Scientist: The target is a DUF4279 domain-containing protein from Butyricimonas: MTGLKAVDFKIEKTMYYYSLRIYTVNLIQVRQVNELLGVRSNYPKEDDWSLEVVQKEDDPPFLFIDYFLSLLEGKYEKLESIGISRENISIWVLYEYEGQCNMEYDPVSIKKMGENGIALCISCWEK

The starting antibody Fv, numbered sequentially along each chain, is: VH: EVQLVQSGAEVKKPGASVKVSCKASGYISTFTIFHWVRQAPGQGLEWIGGIYPDAGWTKYRQKFQGRVTMTADTSTSTVYMELSSLRSEDTAVYYCARLKLYPPDFFGARGLDVWGQGTLVTVSS VL: DVQVTQSPSSLSASVGDRVTITCRSSQSLLDYWGNNILSWYLHKPGKAPQLLIYEASNRASGVPDRFSGSGSGTDFTLTISSLQPEDFATYYCMQNYEYPRTFGQGTKVEIK

This is the structural model for those sequences.
Amino acid sequence: MTGLKAVDFKIEKTMYYYSLRIYTVNLIQVRQVNELLGVRSNYPKEDDWSLEVVQKEDDPPFLFIDYFLSLLEGKYEKLESIGISRENISIWVLYEYEGQCNMEYDPVSIKKMGENGIALCISCWEK
Amino acid sequence: EVQLVQSGAEVKKPGASVKVSCKASGYISTFTIFHWVRQAPGQGLEWIGGIYPDAGWTKYRQKFQGRVTMTADTSTSTVYMELSSLRSEDTAVYYCARLKLYPPDFFGARGLDVWGQGTLVTVSS
Amino acid sequence: DVQVTQSPSSLSASVGDRVTITCRSSQSLLDYWGNNILSWYLHKPGKAPQLLIYEASNRASGVPDRFSGSGSGTDFTLTISSLQPEDFATYYCMQNYEYPRTFGQGTKVEIK
Repeated sequence: MTGLKAVDFKIEKTMYYYSLRIYTVNLIQVRQVNELLGVRSNYPKEDDWSLEVVQKEDDPPFLFIDYFLSLLEGKYEKLESIGISRENISIWVLYEYEGQCNMEYDPVSIKKMGENGIALCISCWEK
Repeated sequence: EVQLVQSGAEVKKPGASVKVSCKASGYISTFTIFHWVRQAPGQGLEWIGGIYPDAGWTKYRQKFQGRVTMTADTSTSTVYMELSSLRSEDTAVYYCARLKLYPPDFFGARGLDVWGQGTLVTVSS
Repeated sequence: DVQVTQSPSSLSASVGDRVTITCRSSQSLLDYWGNNILSWYLHKPGKAPQLLIYEASNRASGVPDRFSGSGSGTDFTLTISSLQPEDFATYYCMQNYEYPRTFGQGTKVEIK
């Protein structure tokens, strides 16, 4: 994961980073995932299909669990047929905080994560 | 394939309120923000605010804060804008428009691609 | 708040002319991904506004290729390569980078 921090000439506001990540083994699999999900990776690598979203501080809440799980709905058998199991799929939250880090996840969304068998990965750090 | 159909023209007196509806043909899809924009006679387009029904989120331009309320009824695929304490300066055509959220920048990249037909609100003393 | 300012406020032109409209933002509209979050709209009296260009340079669906957008950061241009009778309208830029969303004051393109 790169590009979350601006260089000297750009002052960044507080930003929240979310991604749907799918471990792949080659670029053919990356293209297959693009087709199956109907959305293109915006940071593709041979071993990593990622759809990354950056939310600025004053943006509307990005309902990332609901959105990313909606892309996967009804697709798990097709993903398995191209070699992608649920263990290869994760949803990531990254953020850089000041002072206190408070996060809230509604119970319905967390239940959906468990029912889908998708890992929620959180990495946060203080400025 | 999404169309936005707005309620009809309204004539109001100063001090009254107006509530304009905007019905989406099809359904209010998840991950869509509805914006309200107006144009007063001889003036340009002015953004009023927006509503993201999925998150219960609203945002208003500061000059309208305290006078505007935006709501949604997902069962009828309809969003509403209510403007209170009307003044003659509020005479305008009011438009609803949609902003569809697309990766990677969910909150602005694709612009307002579907617009309602507009609702004339006339405030006369 | 981000302010966007258009130039000129109005212009007169003939069918077939090349028309250029500029939009200047009070701050950069370049997002994390390197996209410029600015859109252009056409507006005729009695009709709803119509999206022409998004992300500074991409034509919206159904928009003729005589319309093009360019620019980056703070300075943007809408170009109509050969003006047609249906292009006489008012044109607006809008920044979609942050809230509140803001429009330019508009550029009225009138027939000469």

How does it sit?

Colleague: Heavy-chain Ile33, Tyr52, Ala55 and Trp57 gather around the target's Pro60–Leu63 loop. Heavy-chain CDR3 covers a largely hydrophobic target patch including Leu51, Val53, Phe62 and Tyr67, while light-chain CDR1 meets target strand residues Glu52 and Val54. All structures and binding changes here are computed, not measured.

Scientist: What would you expect from heavy-chain p.Phe31Ile with light-chain p.Trp33Lys?

Colleague: Expect weaker binding, likely. Phe31 originally rests on target Tyr67, and Trp33 on target Asn42 and Glu52. Losing those rings may cost packing, but no reliable pose emerges to show it.

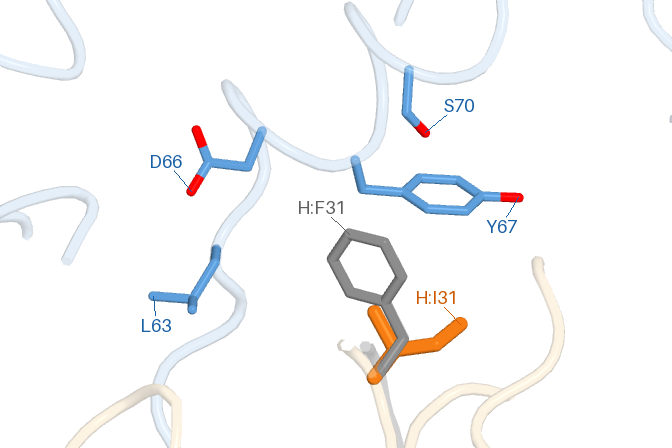
Heavy-chain p.Phe31Ile, old side chain gray and new orange, with target Asp66 and Tyr67 in blue. Dashes in these pictures mark polar contacts in a single prediction; the discussion ignores those that don't recur across predictions.

Scientist: Is heavy-chain p.Phe31Arg with light-chain p.Tyr99Arg harmful or helpful?

Colleague: Harmful, the prediction suggests, so the start remains the working design. The original rings lie against target Tyr67 and Pro60, respectively. Charged side chains may suit those surfaces poorly, though the new placement is uncertain.

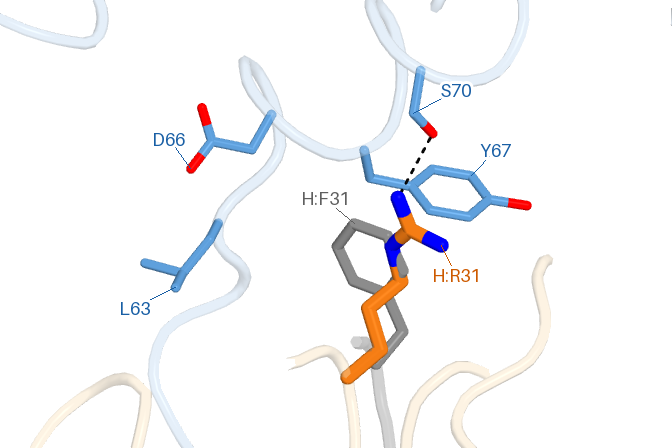
Heavy-chain p.Phe31Arg with target Asp66 and Tyr67.

Scientist: Is heavy-chain p.Tyr102Val with light-chain p.Tyr32Ile an improvement?

Colleague: Yes, a predicted improvement, and both replacements enter the working design. Ile32 keeps target Val54 and adds Leu4, a plausible aliphatic match. Light-chain Trp33 gains target Val53 and Val54, while light-chain Tyr99 leaves target Pro60. Heavy-chain 102 has no stable contact either way, but could contribute indirectly.

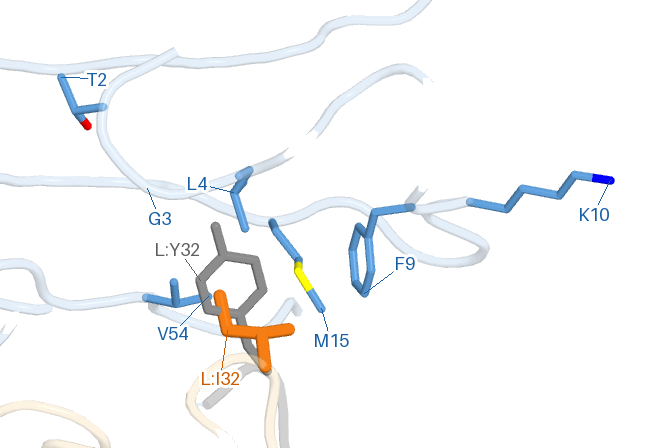
Light-chain p.Tyr32Ile with target Leu4 and Val54.

Scientist: What should light-chain p.Ile32Val and p.Trp33Ala do?

Colleague: Expect weaker binding. Val32 retains target Val54 and trades Leu4 for Met15. Alanine loses tryptophan's hold on target Glu52, Val53 and Val54, probably being too short to cover that strand.

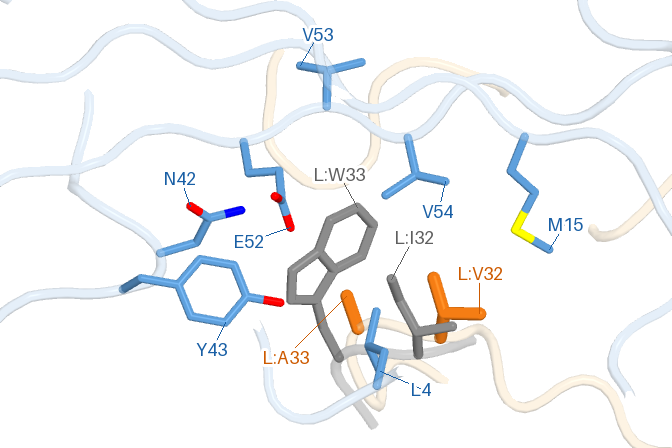
Light-chain p.Ile32Val and p.Trp33Ala with target Leu4, Met15 and Glu52–Val54.

Scientist: Does heavy-chain p.Asp54Ile with light-chain p.Tyr99Phe help or harm?

Colleague: It harms predicted binding. Heavy-chain 54 only grazes target Leu63 in either form. The light-chain 99 ring shifts from target Asp58 to Pro60, and heavy-chain Pro103 loses target Val53. These changes don't clearly explain the decline.

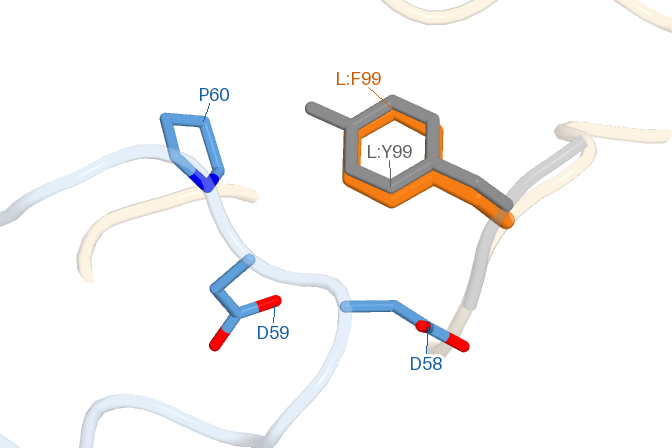
Light-chain p.Tyr99Phe with target Asp58–Pro60.

Scientist: Do light-chain p.Ile32Phe and p.Tyr97Phe improve on the working design?

Colleague: No, they are modelled as on par, and neither is kept. Phe32 touches target Val54 but loses Leu4. Position 97 still hydrogen-bonds to target Lys56 through its backbone, which needs no tyrosine hydroxyl.

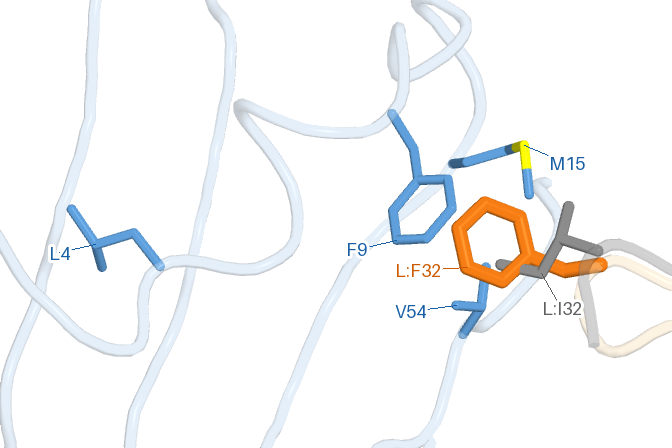
Light-chain p.Ile32Phe with target Leu4 and Val54.

Scientist: What would you expect from heavy-chain p.Tyr52Trp with light-chain p.Trp33Lys?

Colleague: Expect much weaker binding. In the working design, Tyr52 fits against target Pro60 and Leu63, and Trp33 covers target Glu52–Val54. A larger ring might crowd the loop while lysine gives up flat packing surface, but there is no dependable pose to check.

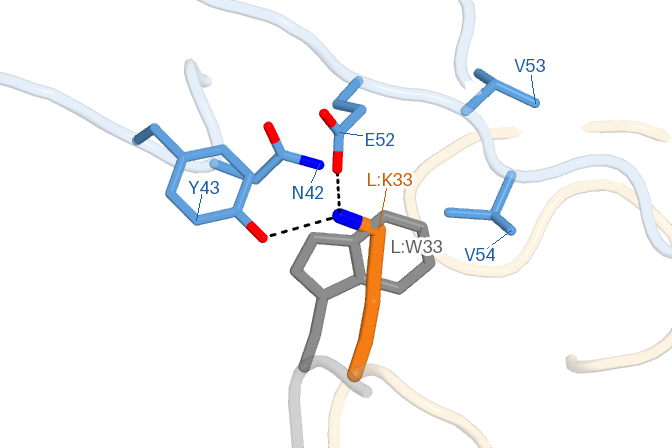
Light-chain p.Trp33Lys with target Glu52–Val54.

Scientist: Are heavy-chain p.Tyr52Gly and p.Pro103Ala harmful or helpful?

Colleague: Very harmful, by prediction. Glycine removes the ring that meets target Pro60 and Leu63; alanine replaces a rigid proline lying against target Leu51, Val53 and Tyr67. Both could reduce packing and loosen the binder's loops, although the resulting arrangement is unclear.

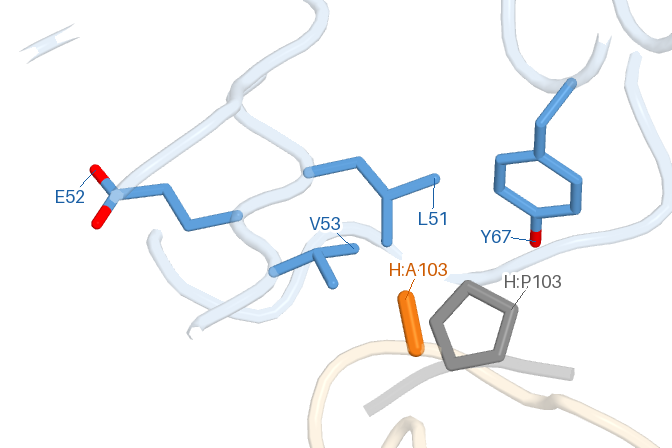
Heavy-chain p.Pro103Ala with target Leu51, Val53 and Tyr67.

Scientist: Is the design with heavy-chain p.Tyr52Trp and p.Leu101Tyr an improvement?

Colleague: No, it's a large predicted step backward, and it cannot be placed reliably. Leu101 only brushes target Tyr67 beforehand. Every design replacing Tyr52 fares badly, suggesting tyrosine's size suits target Pro60 and Leu63, though each carries a second replacement.

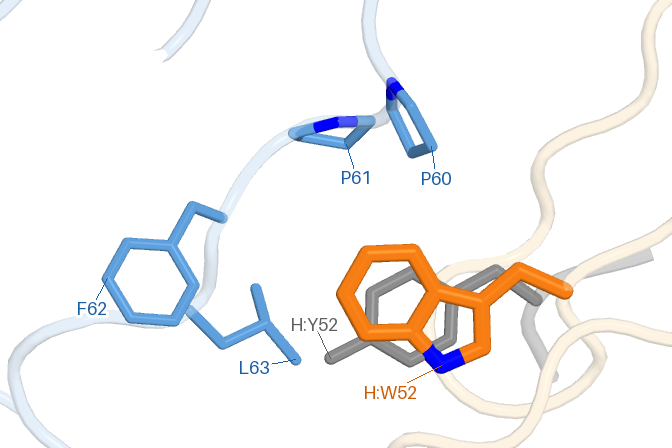
Heavy-chain p.Tyr52Trp with target Pro60–Leu63.

Scientist: What should heavy-chain p.Phe107Tyr with light-chain p.Trp33Phe do?

Colleague: Expect roughly unchanged binding, so the working design stands. Tyr107 adds hydrogen bonds to the target backbone at Pro60 and Phe62, and heavy-chain Lys59 gains a salt bridge with target Asp58. Phe33 keeps target Glu52 and Val54 but loses Val53. Gains and losses may cancel.

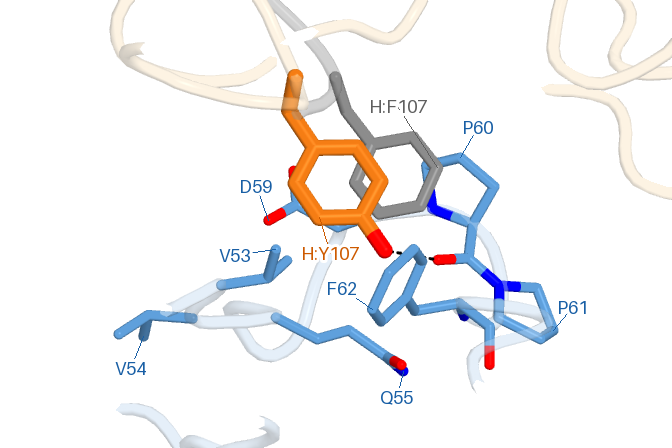
Heavy-chain p.Phe107Tyr with target Asp59–Phe62.

Scientist: Are light-chain p.Asp31Ser and p.Ile32Tyr harmful or helpful?

Colleague: Very helpful, by prediction, and both join the working design. Tyr32 keeps target Val54 and exchanges Leu4 for the aromatic Phe9 and Tyr17, while light-chain Trp33 loses target Val53. Position 31 makes no lasting contact in either form. Since the starting Tyr32 lacks those aromatic partners, serine may help the loop present the ring differently.

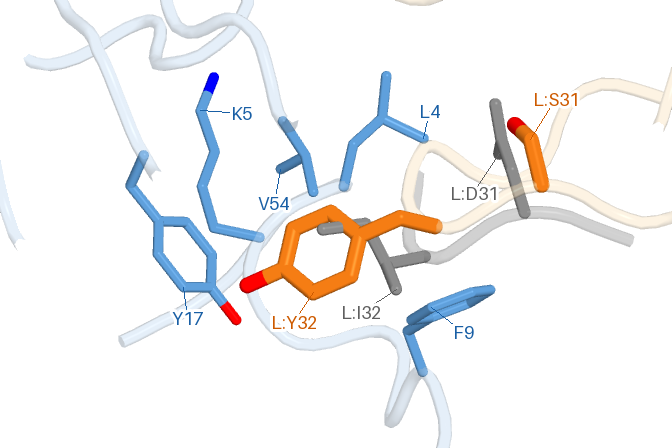
Light-chain p.Asp31Ser and p.Ile32Tyr with target Phe9, Tyr17 and Val54.

Scientist: Do heavy-chain p.Ala55Tyr and p.Trp57Phe improve on that?

Colleague: No, predicted binding falls sharply. Ala55 sits against target Pro61 and Leu63, and Trp57 against target Pro60 and Pro61. Tyrosine may be too bulky, and phenylalanine may cover the prolines less well, but no trustworthy pose confirms either idea.

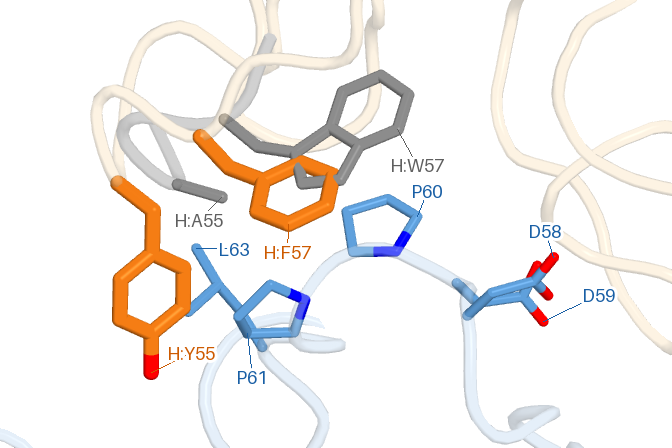
Heavy-chain p.Ala55Tyr and p.Trp57Phe with target Pro60, Pro61 and Leu63.

Scientist: What would you expect from heavy-chain p.Pro104His with light-chain p.Tyr32Lys?

Colleague: Expect much weaker binding. Pro104 touches target Asn42 and may brace its own loop. Lysine probably substitutes poorly for a ring among target Phe9, Tyr17 and Val54. The new contacts remain unresolved.

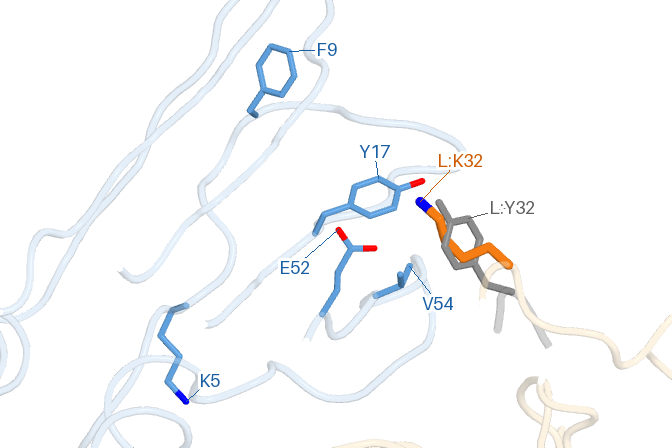
Light-chain p.Tyr32Lys with target Phe9, Tyr17 and Val54.

Scientist: Does heavy-chain p.Ala55Tyr with light-chain p.Tyr97Pro help or harm?

Colleague: It greatly harms computed binding and leaves the pose uncertain. Tyr55 may again crowd target Pro61 and Leu63. Proline restricts the backbone and lacks an amide hydrogen, so it could disrupt position 97's bond to target Lys56.

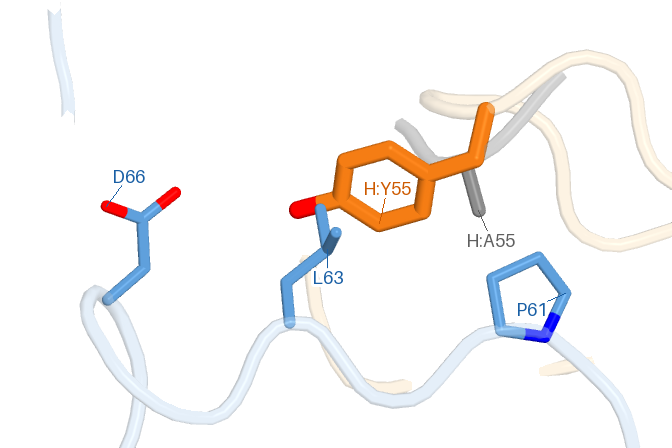
Heavy-chain p.Ala55Tyr with target Pro61 and Leu63.

Scientist: Is heavy-chain p.Phe107Tyr with light-chain p.Trp33Tyr an improvement?

Colleague: No, it's predicted to be on par, and neither is kept. Tyr107 adds hydrogen bonds to the target's Pro60–Phe62 backbone. Tyr33 gives up target Lys5 and Asn42, gains Tyr43 and Val53, and hydrogen-bonds to Glu52 and Val54. The new bonds may merely repay the cost of stripping water from polar groups.

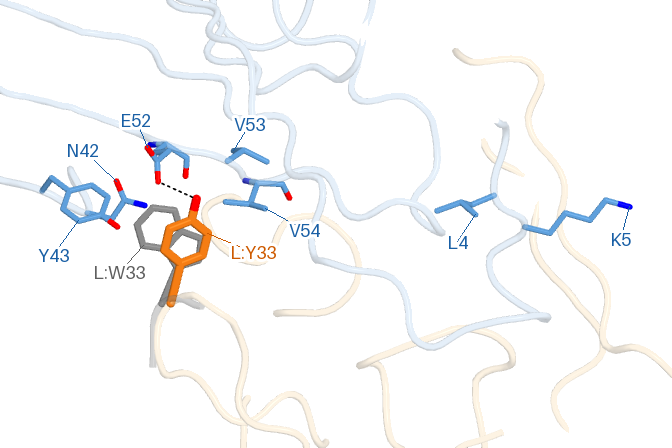
Light-chain p.Trp33Tyr with target Tyr43 and Glu52–Val54.

Scientist: Which design comes out best overall?

Colleague: The one carrying heavy-chain p.Tyr102Val and light-chain p.Asp31Ser, with light-chain Tyr32 as at the start: VH: EVQLVQSGAEVKKPGASVKVSCKASGYISTFTIFHWVRQAPGQGLEWIGGIYPDAGWTKYRQKFQGRVTMTADTSTSTVYMELSSLRSEDTAVYYCARLKLVPPDFFGARGLDVWGQGTLVTVSS VL: DVQVTQSPSSLSASVGDRVTITCRSSQSLLSYWGNNILSWYLHKPGKAPQLLIYEASNRASGVPDRFSGSGSGTDFTLTISSLQPEDFATYYCMQNYEYPRTFGQGTKVEIK

Its predicted binding is far better than the start's, with moderate confidence in the interface. Neither changed residue steadily touches the target, so their effect is presumably indirect.

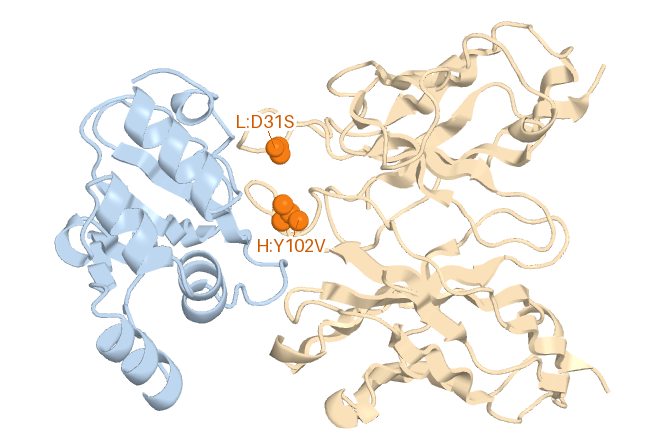
The final complex, target pale blue and binder pale orange, with side chains differing from the start as orange spheres.

Scientist: What does this target want from a binder?

Colleague: The predictions favor broad hydrophobic and aromatic packing. On the heavy chain, that means Tyr52, small Ala55 and Trp57 around the target's Pro60–Leu63 loop. It also means Phe31, Pro103 and Phe106 around target Tyr67, Pro104 at target Asn42, and phenylalanine or tyrosine at 107 against target Pro60.

On the light chain, they favor Ser31 beside a Tyr32 that reaches target Phe9 and Tyr17, an aromatic ring at 33 along target Glu52–Val54, a backbone at 97 able to bond to target Lys56, and Tyr99 near target Pro60.

They disfavor swapping contact rings for charged or tiny residues, resizing heavy-chain 52, enlarging heavy-chain 55 and putting proline at light-chain 97, although paired replacements leave individual blame uncertain. Designs with extra hydrogen bonds show no clear predicted gain.